# Fitting a helical minibinder to an ABM domain protein

A tyrosine on a strand, the only one in the site, marks the surface of helix, loop and sheet that this 79-residue minibinder covered. The target was an ABM domain-containing protein from Cytophagales.

Target sequence: MYARIVQVPLQPGAAEKATTYFRDTVGPALKQQTGFLNSRFLVNTDTNRCLMVTLWESAETRTAAETSGFLQNVLQHMKPFFAGLPTVDYYDVAVQVA

Starting binder: GLSPAERRRARQEEAIRRAIELVVADEELTPAEKRRFRAKLTVKAMLADPDKPPTPEQRRFIRELRRDPKLRRVLAKLQ

Here is the predicted structure of the unmutated complex.
């Protein structure tokens, strides 16, 4: 299981709109991606920052979502909610507790 | 058809997609270098607004990205 995590500060007052957009538009589109497992959209209301966590079956399907342009398009549409530059980091999921 | 702004965005998206493909396909980069460059190219794609000048922070990010000799070698394959 392979994670891709985007961390970014949000514009003042944008957290609710970003959450709604992720739930209603990004979530359904993610479900259509080959190898997509699940996602978490996390918001820290004290710092006004968010994390977009996506989990993938393989490193290859995670990479394909980038090379197809899908993940870049998600960020492009969410750009109005952002107050600064995001970071993108990649993880192997070493342990899952469910 | 597409508006002029929509055509510019589409060209930028395609250029970034091709750049990421070149990074992924490169035989000399380590996996860590590939992940780092993919992350940076993703951020660069978000900065693209051909109708607005970049901020000082955005200019610094783009400048630092351009200076990387390994990325320059990989992207030299774009024609």
């Amino acid at each position: 299981m392979y994670a891709r995590i985007v961390q970014v500060p949000l514009q003042p007052g944008a957290a609710e709109k970003a959450t709604t957009y992720f739930r209603d538009t990004v979530g359904p589109a993610l479900k259509q991606q080959t190898g997509f497992l699940n996602s978490r959209f996390l918001v820290n209301t004290d710092t006004n920052r968010c994390l977009m966590v996506t989990l993938w079956e393989s490193a290859e399907t995670r990479t394909a979502a980038e090379t197809s342009g899908f993940l870049q398009n998600v960020l492009q549409h969410m750009k109005p909610f952002f107050a600064g530059l995001p970071t993108v980091d990649y993880y192997d999921v070493a342990v899952q507790v469910a | 058809g597409l508006s002029p702004a929509e055509r510019r965005r589409a060209r930028q998206e395609e250029a970034i997609r091709r750049a990421i493909e070149l990074v992924v396909a490169d035989e000399e980069l380590t996996p860590a270098e590939k992940r780092r460059f993919r992350a940076k190219l993703t951020v660069k794609a978000m900065l693209a607004d051909p109708d607005k000048p970049p901020t000082p922070e955005q200019r610094r990010f783009i400048r630092e990205l351009r200076r990387d000799p390994k990325l320059r070698r990989v992207l030299a394959k774009l024609q």

All structures were computed, and every verdict on binding came from a prediction of the interface, not a measurement.

At the start, binder helix 1 lay against target T63, T67 and S68. Helix 2 paired its R38 with target E66 and set its M46 among target L75, K79, F82 and P86, while helix 3 rested on target L85. Each trial changed the baseline, meaning the best binder so far.

## Trial 1

Changing E to Q at position 13 and Q to E at position 58 made predicted binding much stronger. Binder Q13 hydrogen-bonded to target Q76, which the glutamate had only grazed, and the previously unengaged position 58 formed a salt bridge with target K79. Either pairing could have contributed, and both changes entered the baseline.

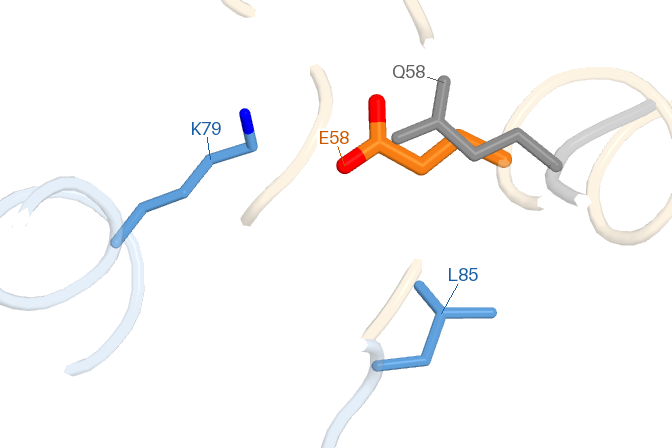
Q to E at position 58 near target K79 and L85, with the old side chain gray, the new one orange and target residues blue. Dashes in these pictures mark polar contacts in a single prediction; the description keeps to bonds found in a majority of the models.

## Trial 2

Q to E at position 13, with T to V at position 42, ranked lower. The restored glutamate still bonded to target Q76. Valine lay against target E66 and Q72 but lacked the hydroxyl that had bonded to Q72, a possible cost among polar neighbors.

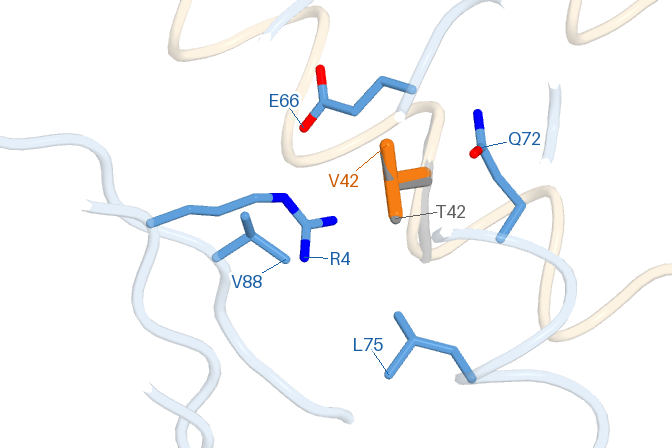
T to V at position 42, with target E66, Q72 and V88.

## Trial 3

I to L at position 20, E to R at position 21, A to W at position 45 and F to R at position 61 were together predicted to be harmful. Most kept their partners, but the tryptophan gave up alanine's contact with target Q72. Binder E58 also lost its bridge to target K79, perhaps diverted by the new arginine a turn away.

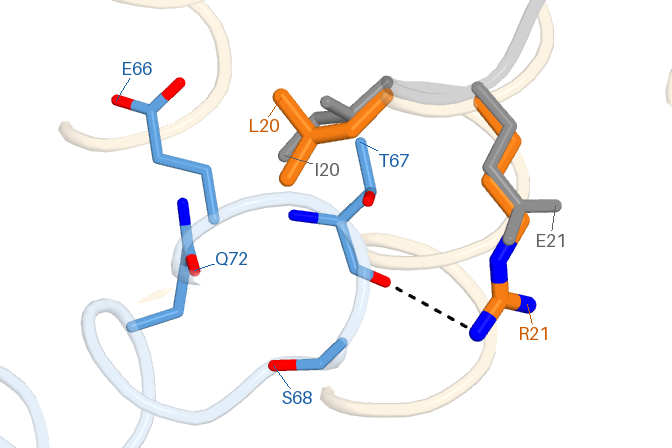
I to L at position 20 and E to R at position 21, near target T67 and Q72.

## Trial 4

Predicted binding was far weaker after R to P at position 35 and E to R at position 58. The binder could no longer be placed reliably. Proline may have disturbed helix 2 where it had met target Y90, and arginine would put a positive charge near target K79.

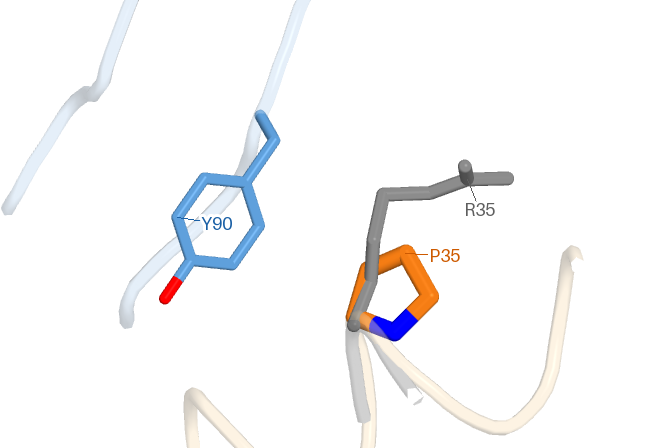
R to P at position 35, beside target Y90.

## Trial 5

T to S at position 42 and M to L at position 46 were predicted to weaken binding. Serine held target Q72 only through a backbone hydrogen bond. Leucine no longer nestled against target K79 and F82, suggesting that methionine's reach mattered, and the salt bridge to K79 disappeared too.

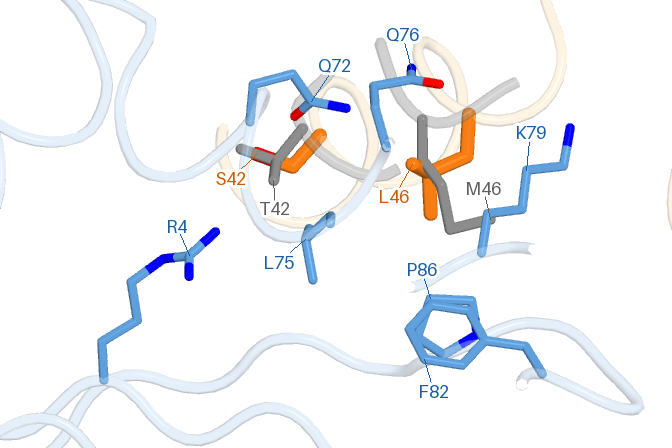
M to L at position 46 and T to S at position 42, with target Q72, K79 and F82.

## Trial 6

With A to L at position 39 and T to E at position 42, the design ranked far lower. No trustworthy arrangement emerged. The old residues had sat against target V88 and Q72, so larger replacements plausibly crowded that face of helix 2.

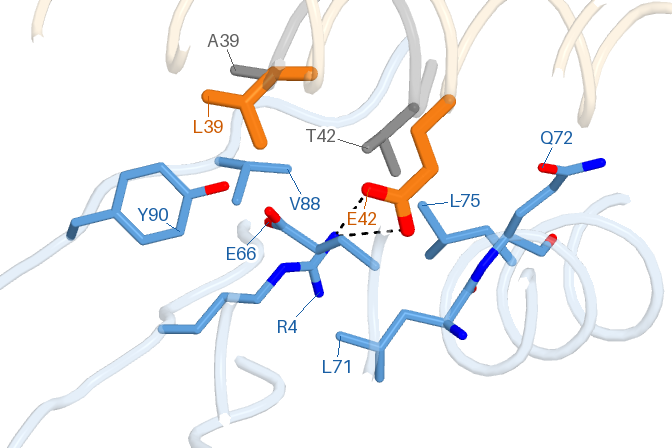
T to E at position 42 and A to L at position 39, near target E66, Q72 and V88.

## Trial 7

V to E at position 24 plus T to S at position 42 was predicted to be deleterious. Glutamate stayed against target T63, and serine bonded to target R4 and E66 as well as Q72. However, binder R38 lost its hydrogen bond to target T63 and its contact with Y90, which may have outweighed those gains.

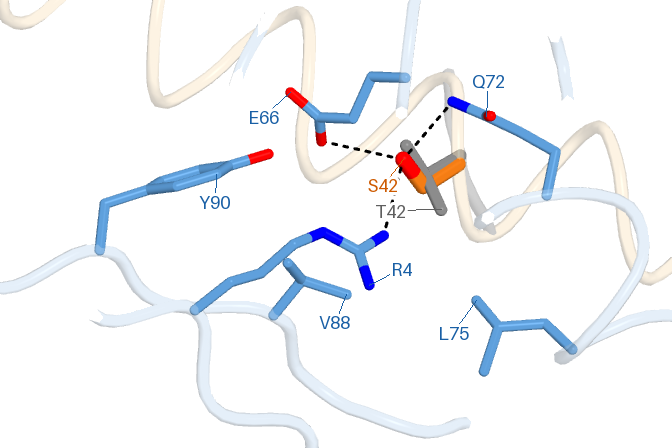
T to S at position 42, among target R4, E66 and Q72.

## Trial 8

Changing Q to L at position 13 and R to E at position 38 weakened predicted binding. Leucine touched target Q76 but could not keep the hydrogen bond. Position 38 lost its bond to target T63 and exchanged a salt bridge with target E66 for a probably repulsive pairing of acids.

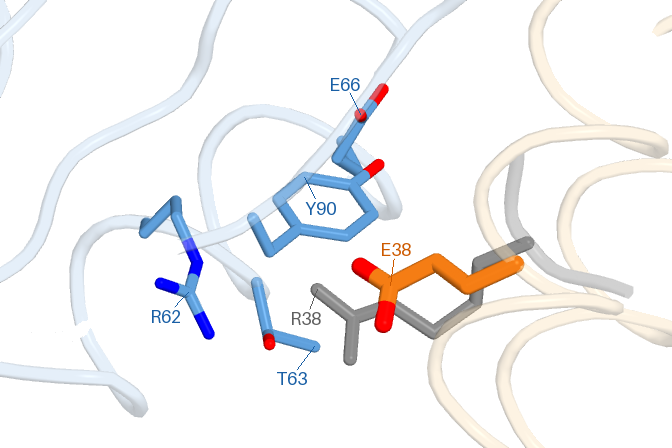
R to E at position 38, with target R62, T63, E66 and Y90.

## Trial 9

R to L at position 35 and A to N at position 48 were predicted to be neutral, and the baseline stayed. Leucine leaned on target Y90 as arginine had, suggesting that this contact needed no charge. Position 48 lost a backbone hydrogen bond to target Q76 without evident net cost.

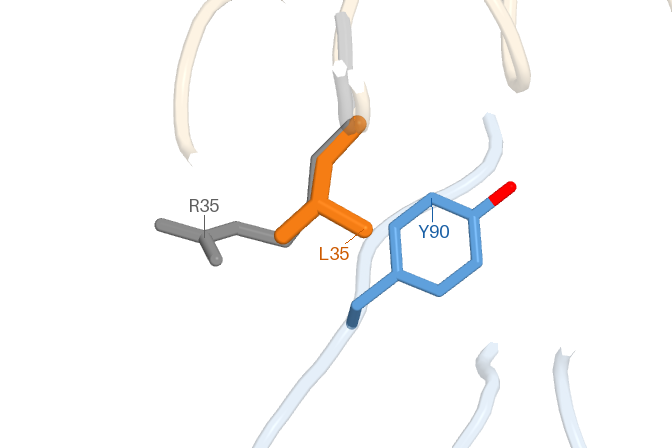
R to L at position 35, beside target Y90.

## Trial 10

R to S at position 17, M to I at position 46, K to L at position 52 and E to M at position 58 ranked far lower. Serine only brushed target T67, and isoleucine lost target F82 and P86. Binder L52 reached target K79, but the salt bridge from position 58 was gone, apparently a poor exchange overall.

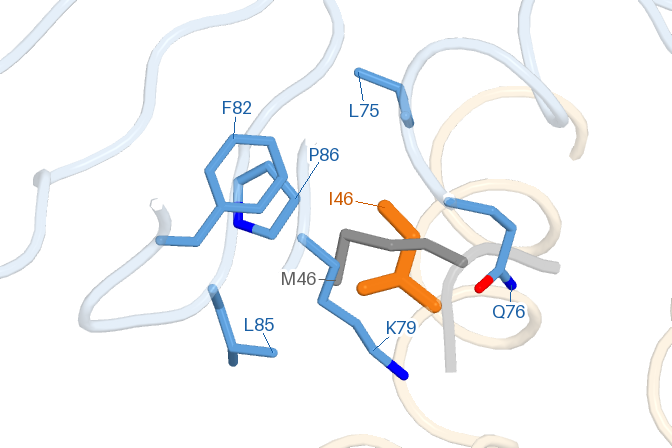
M to I at position 46, with target L75, K79, F82 and P86.

## Trial 11

R to L at position 17, T to Q at position 42, E to K at position 57 and F to T at position 61 were predicted to be very harmful. Position 17 shifted from target T67 to G69, and glutamine bonded to target R4, E66 and Y90. Positions 57 and 61 released target L85 and the bridge to target K79 broke, so a loosened helix 3 may explain the drop.

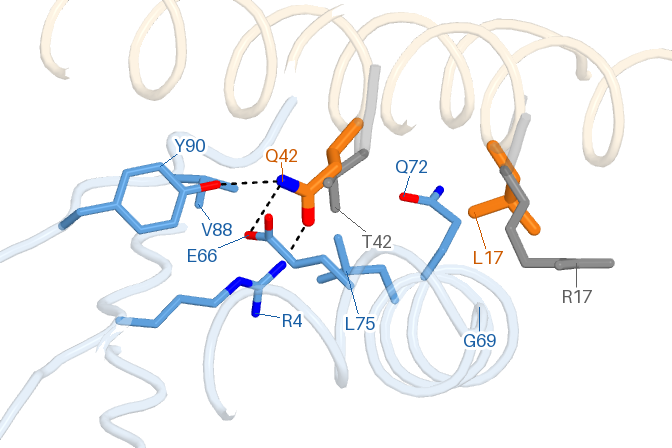
T to Q at position 42 and R to L at position 17, near target R4, E66, G69 and Y90.

## Trial 12

Predicted binding was weaker with R to I at position 9 and R to V at position 35. Position 9 still skimmed target Q76, and valine still met target Y90. Binder I20 slipped off target Q72, but the contacts offered no clear explanation.

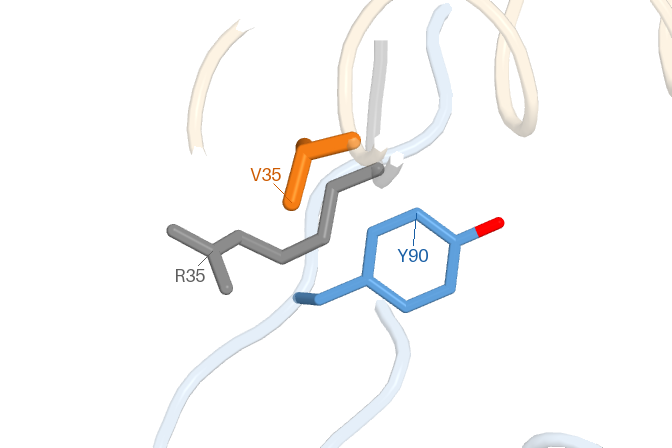
R to V at position 35, beside target Y90.

## Trial 13

R to I at position 17 and A to V at position 48 ranked lower. Isoleucine kept target T67 and added G69. The cost may have come from position 48 losing its backbone bond to target Q76, though trial 9 tolerated that, or from removing the long, polar arginine.

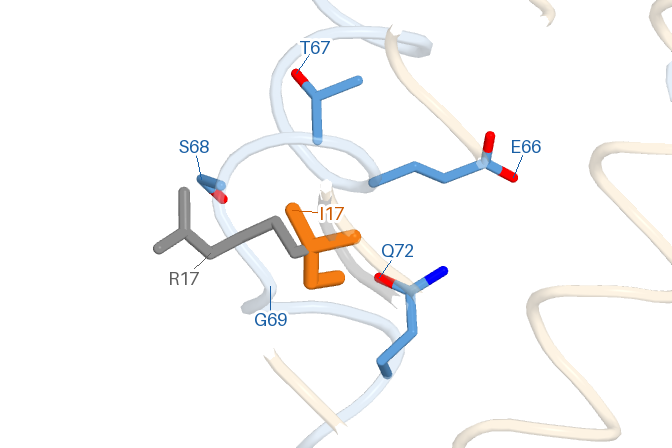
R to I at position 17, near target T67, G69 and Q72.

## Trial 14

R to K at position 36, A to G at position 39, T to A at position 42 and A to G at position 45 were predicted to be beneficial. Binder A42 traded target Q72 for the hydrophobic V88, which position 39 now only grazed. Binder G45 made a backbone hydrogen bond to target Q76, while position 36 stayed unengaged. Smaller side chains may have seated helix 2 better, making threonine's hydrogen bond dispensable. All four changes were carried forward.

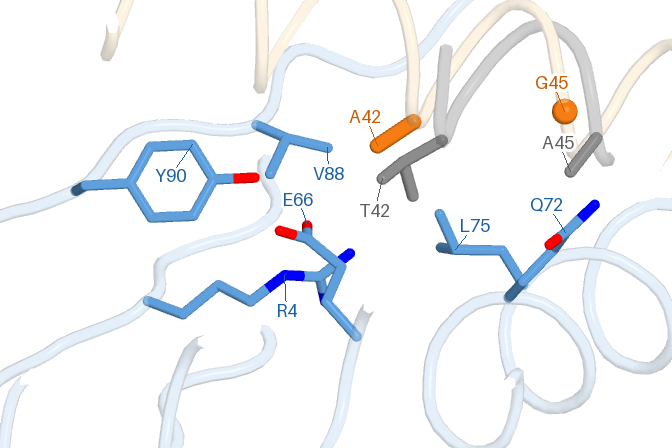
T to A at position 42 and A to G at position 45, with target Q72, L75 and V88.

## Trial 15

P to E at position 31, M to L at position 46, L to F at position 47 and E to Q at position 58 were predicted to weaken binding greatly. Position 31 remained off the interface, and phenylalanine kept target L85. Likelier causes were leucine again missing target F82 and neutral glutamine abandoning the bridge to target K79.

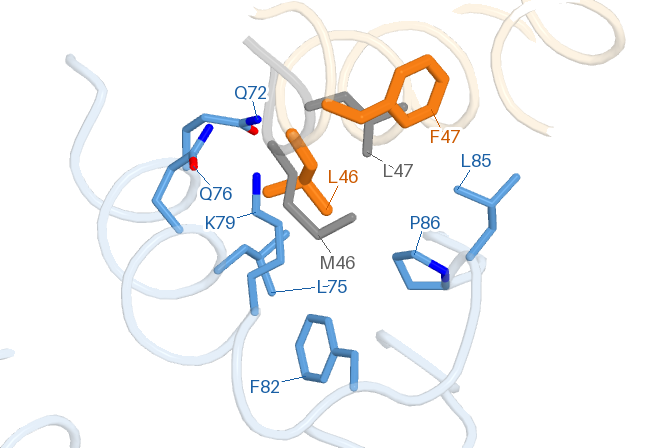
M to L at position 46 and L to F at position 47, near target K79, F82 and L85.

## Trial 16

I to V at position 16, A to G at position 42, G to A at position 45 and F to L at position 61 ranked far lower. Positions 16 and 61 kept their contacts. Position 42 lost the methyl that had met target V88, while position 45 gained one against target Q72, suggesting that the placement of bulk mattered as well as its amount.

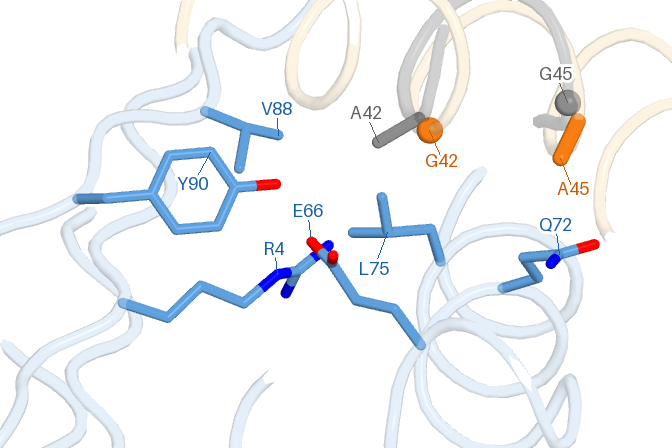
A to G at position 42 and G to A at position 45, with target Q72, L75 and V88.

## Trial 17

E to L at position 21, A to E at position 42, V to I at position 43 and G to S at position 45 were predicted to be deleterious. Leucine settled on target T67 and isoleucine retained P86. Glutamate bridged to target R4 but also approached the acidic E66, while serine lost the backbone bond to target Q76. Either drawback could have offset the new bridge.

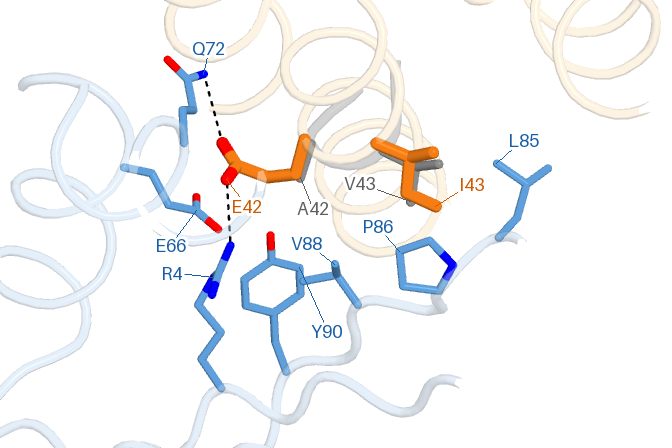
A to E at position 42 and V to I at position 43, near target R4, E66 and P86.

## Trial 18

A to E at position 25 and K to A at position 44 were predicted to be helpful, and both joined the baseline. Neither position held a steady target contact before or after. Binder R17 gained a hydrogen bond to target Q72 and binder I20 left target E66, so the effect was presumably indirect.

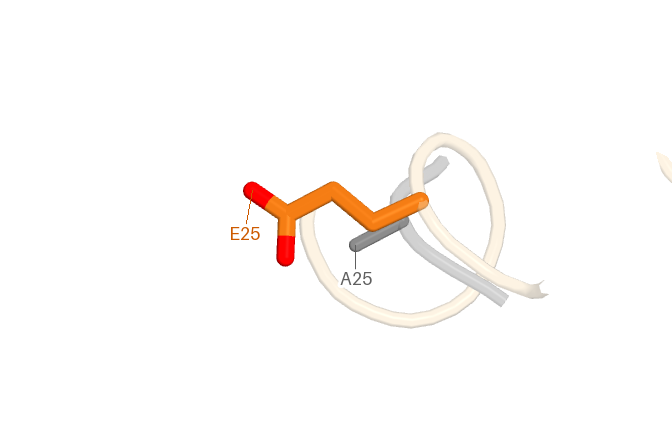
A to E at position 25, with no target residue near enough to show.

## Trial 19

I to F at position 20, K to A at position 40, G to W at position 45 and P to L at position 54 left predicted binding much weaker. Phenylalanine added target E66, and positions 40 and 54 remained unengaged. Tryptophan reached target G69, Q72 and N73, but the backbone bond to target Q76 vanished, as did the bond from binder R17 to target Q72. Its bulk may have disturbed the fit.

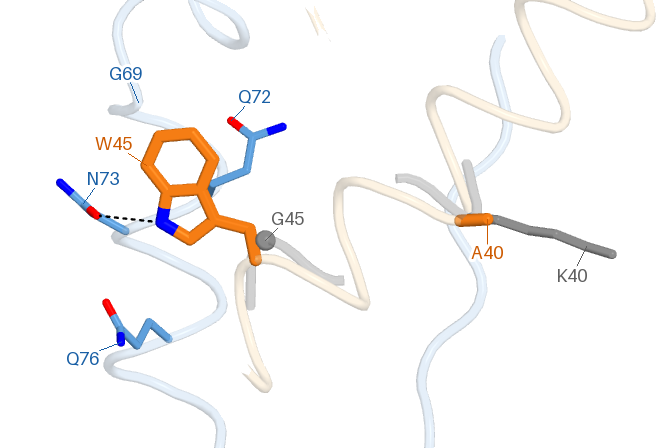
G to W at position 45 and K to A at position 40, with target G69, Q72, N73 and Q76.

## The final design and what the target wants

The best design came from trial 18 and also carried the changes of trials 1 and 14. It ranked far higher than the start, with a confidently predicted interface.

Final binder: GLSPAERRRARQQEAIRRAIELVVEDEELTPAEKRKFRGKLAVAGMLADPDKPPTPEERRFIRELRRDPKLRRVLAKLQ

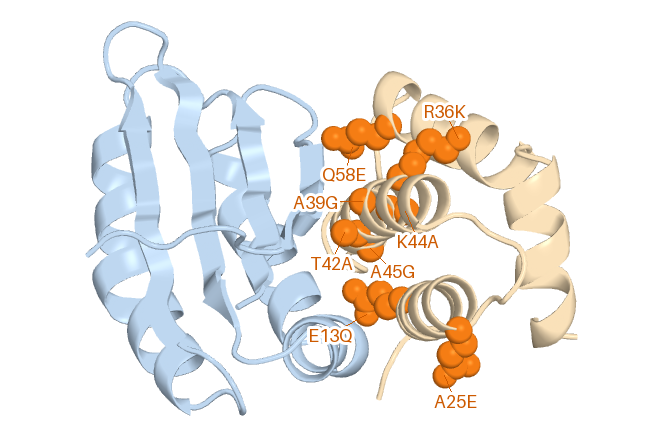
The final complex, with the target pale blue, the binder pale orange and side chains that differ from the start as orange spheres.

The predictions favored a close-fitting helix 2, with alanine at position 42 against target V88, glycine at 45 beside target Q76, and a long, flexible methionine at 46 spanning target L75, K79, F82 and P86. Hydrophobic binder residues V43, L47 and F61 covered target P86 and L85, and either arginine or leucine at position 35 suited target Y90.

Around that core they favored matched polar partners: glutamate at position 58 for target K79, arginine at 38 for target E66, glutamine at 13 for target Q76 and arginine at 17 for target Q72. They disfavored bulk at positions 39, 42 and 45, branched replacements at 46, and removal or reversal of the paired charges. Because changes always came in groups, each single-position preference remains an inference.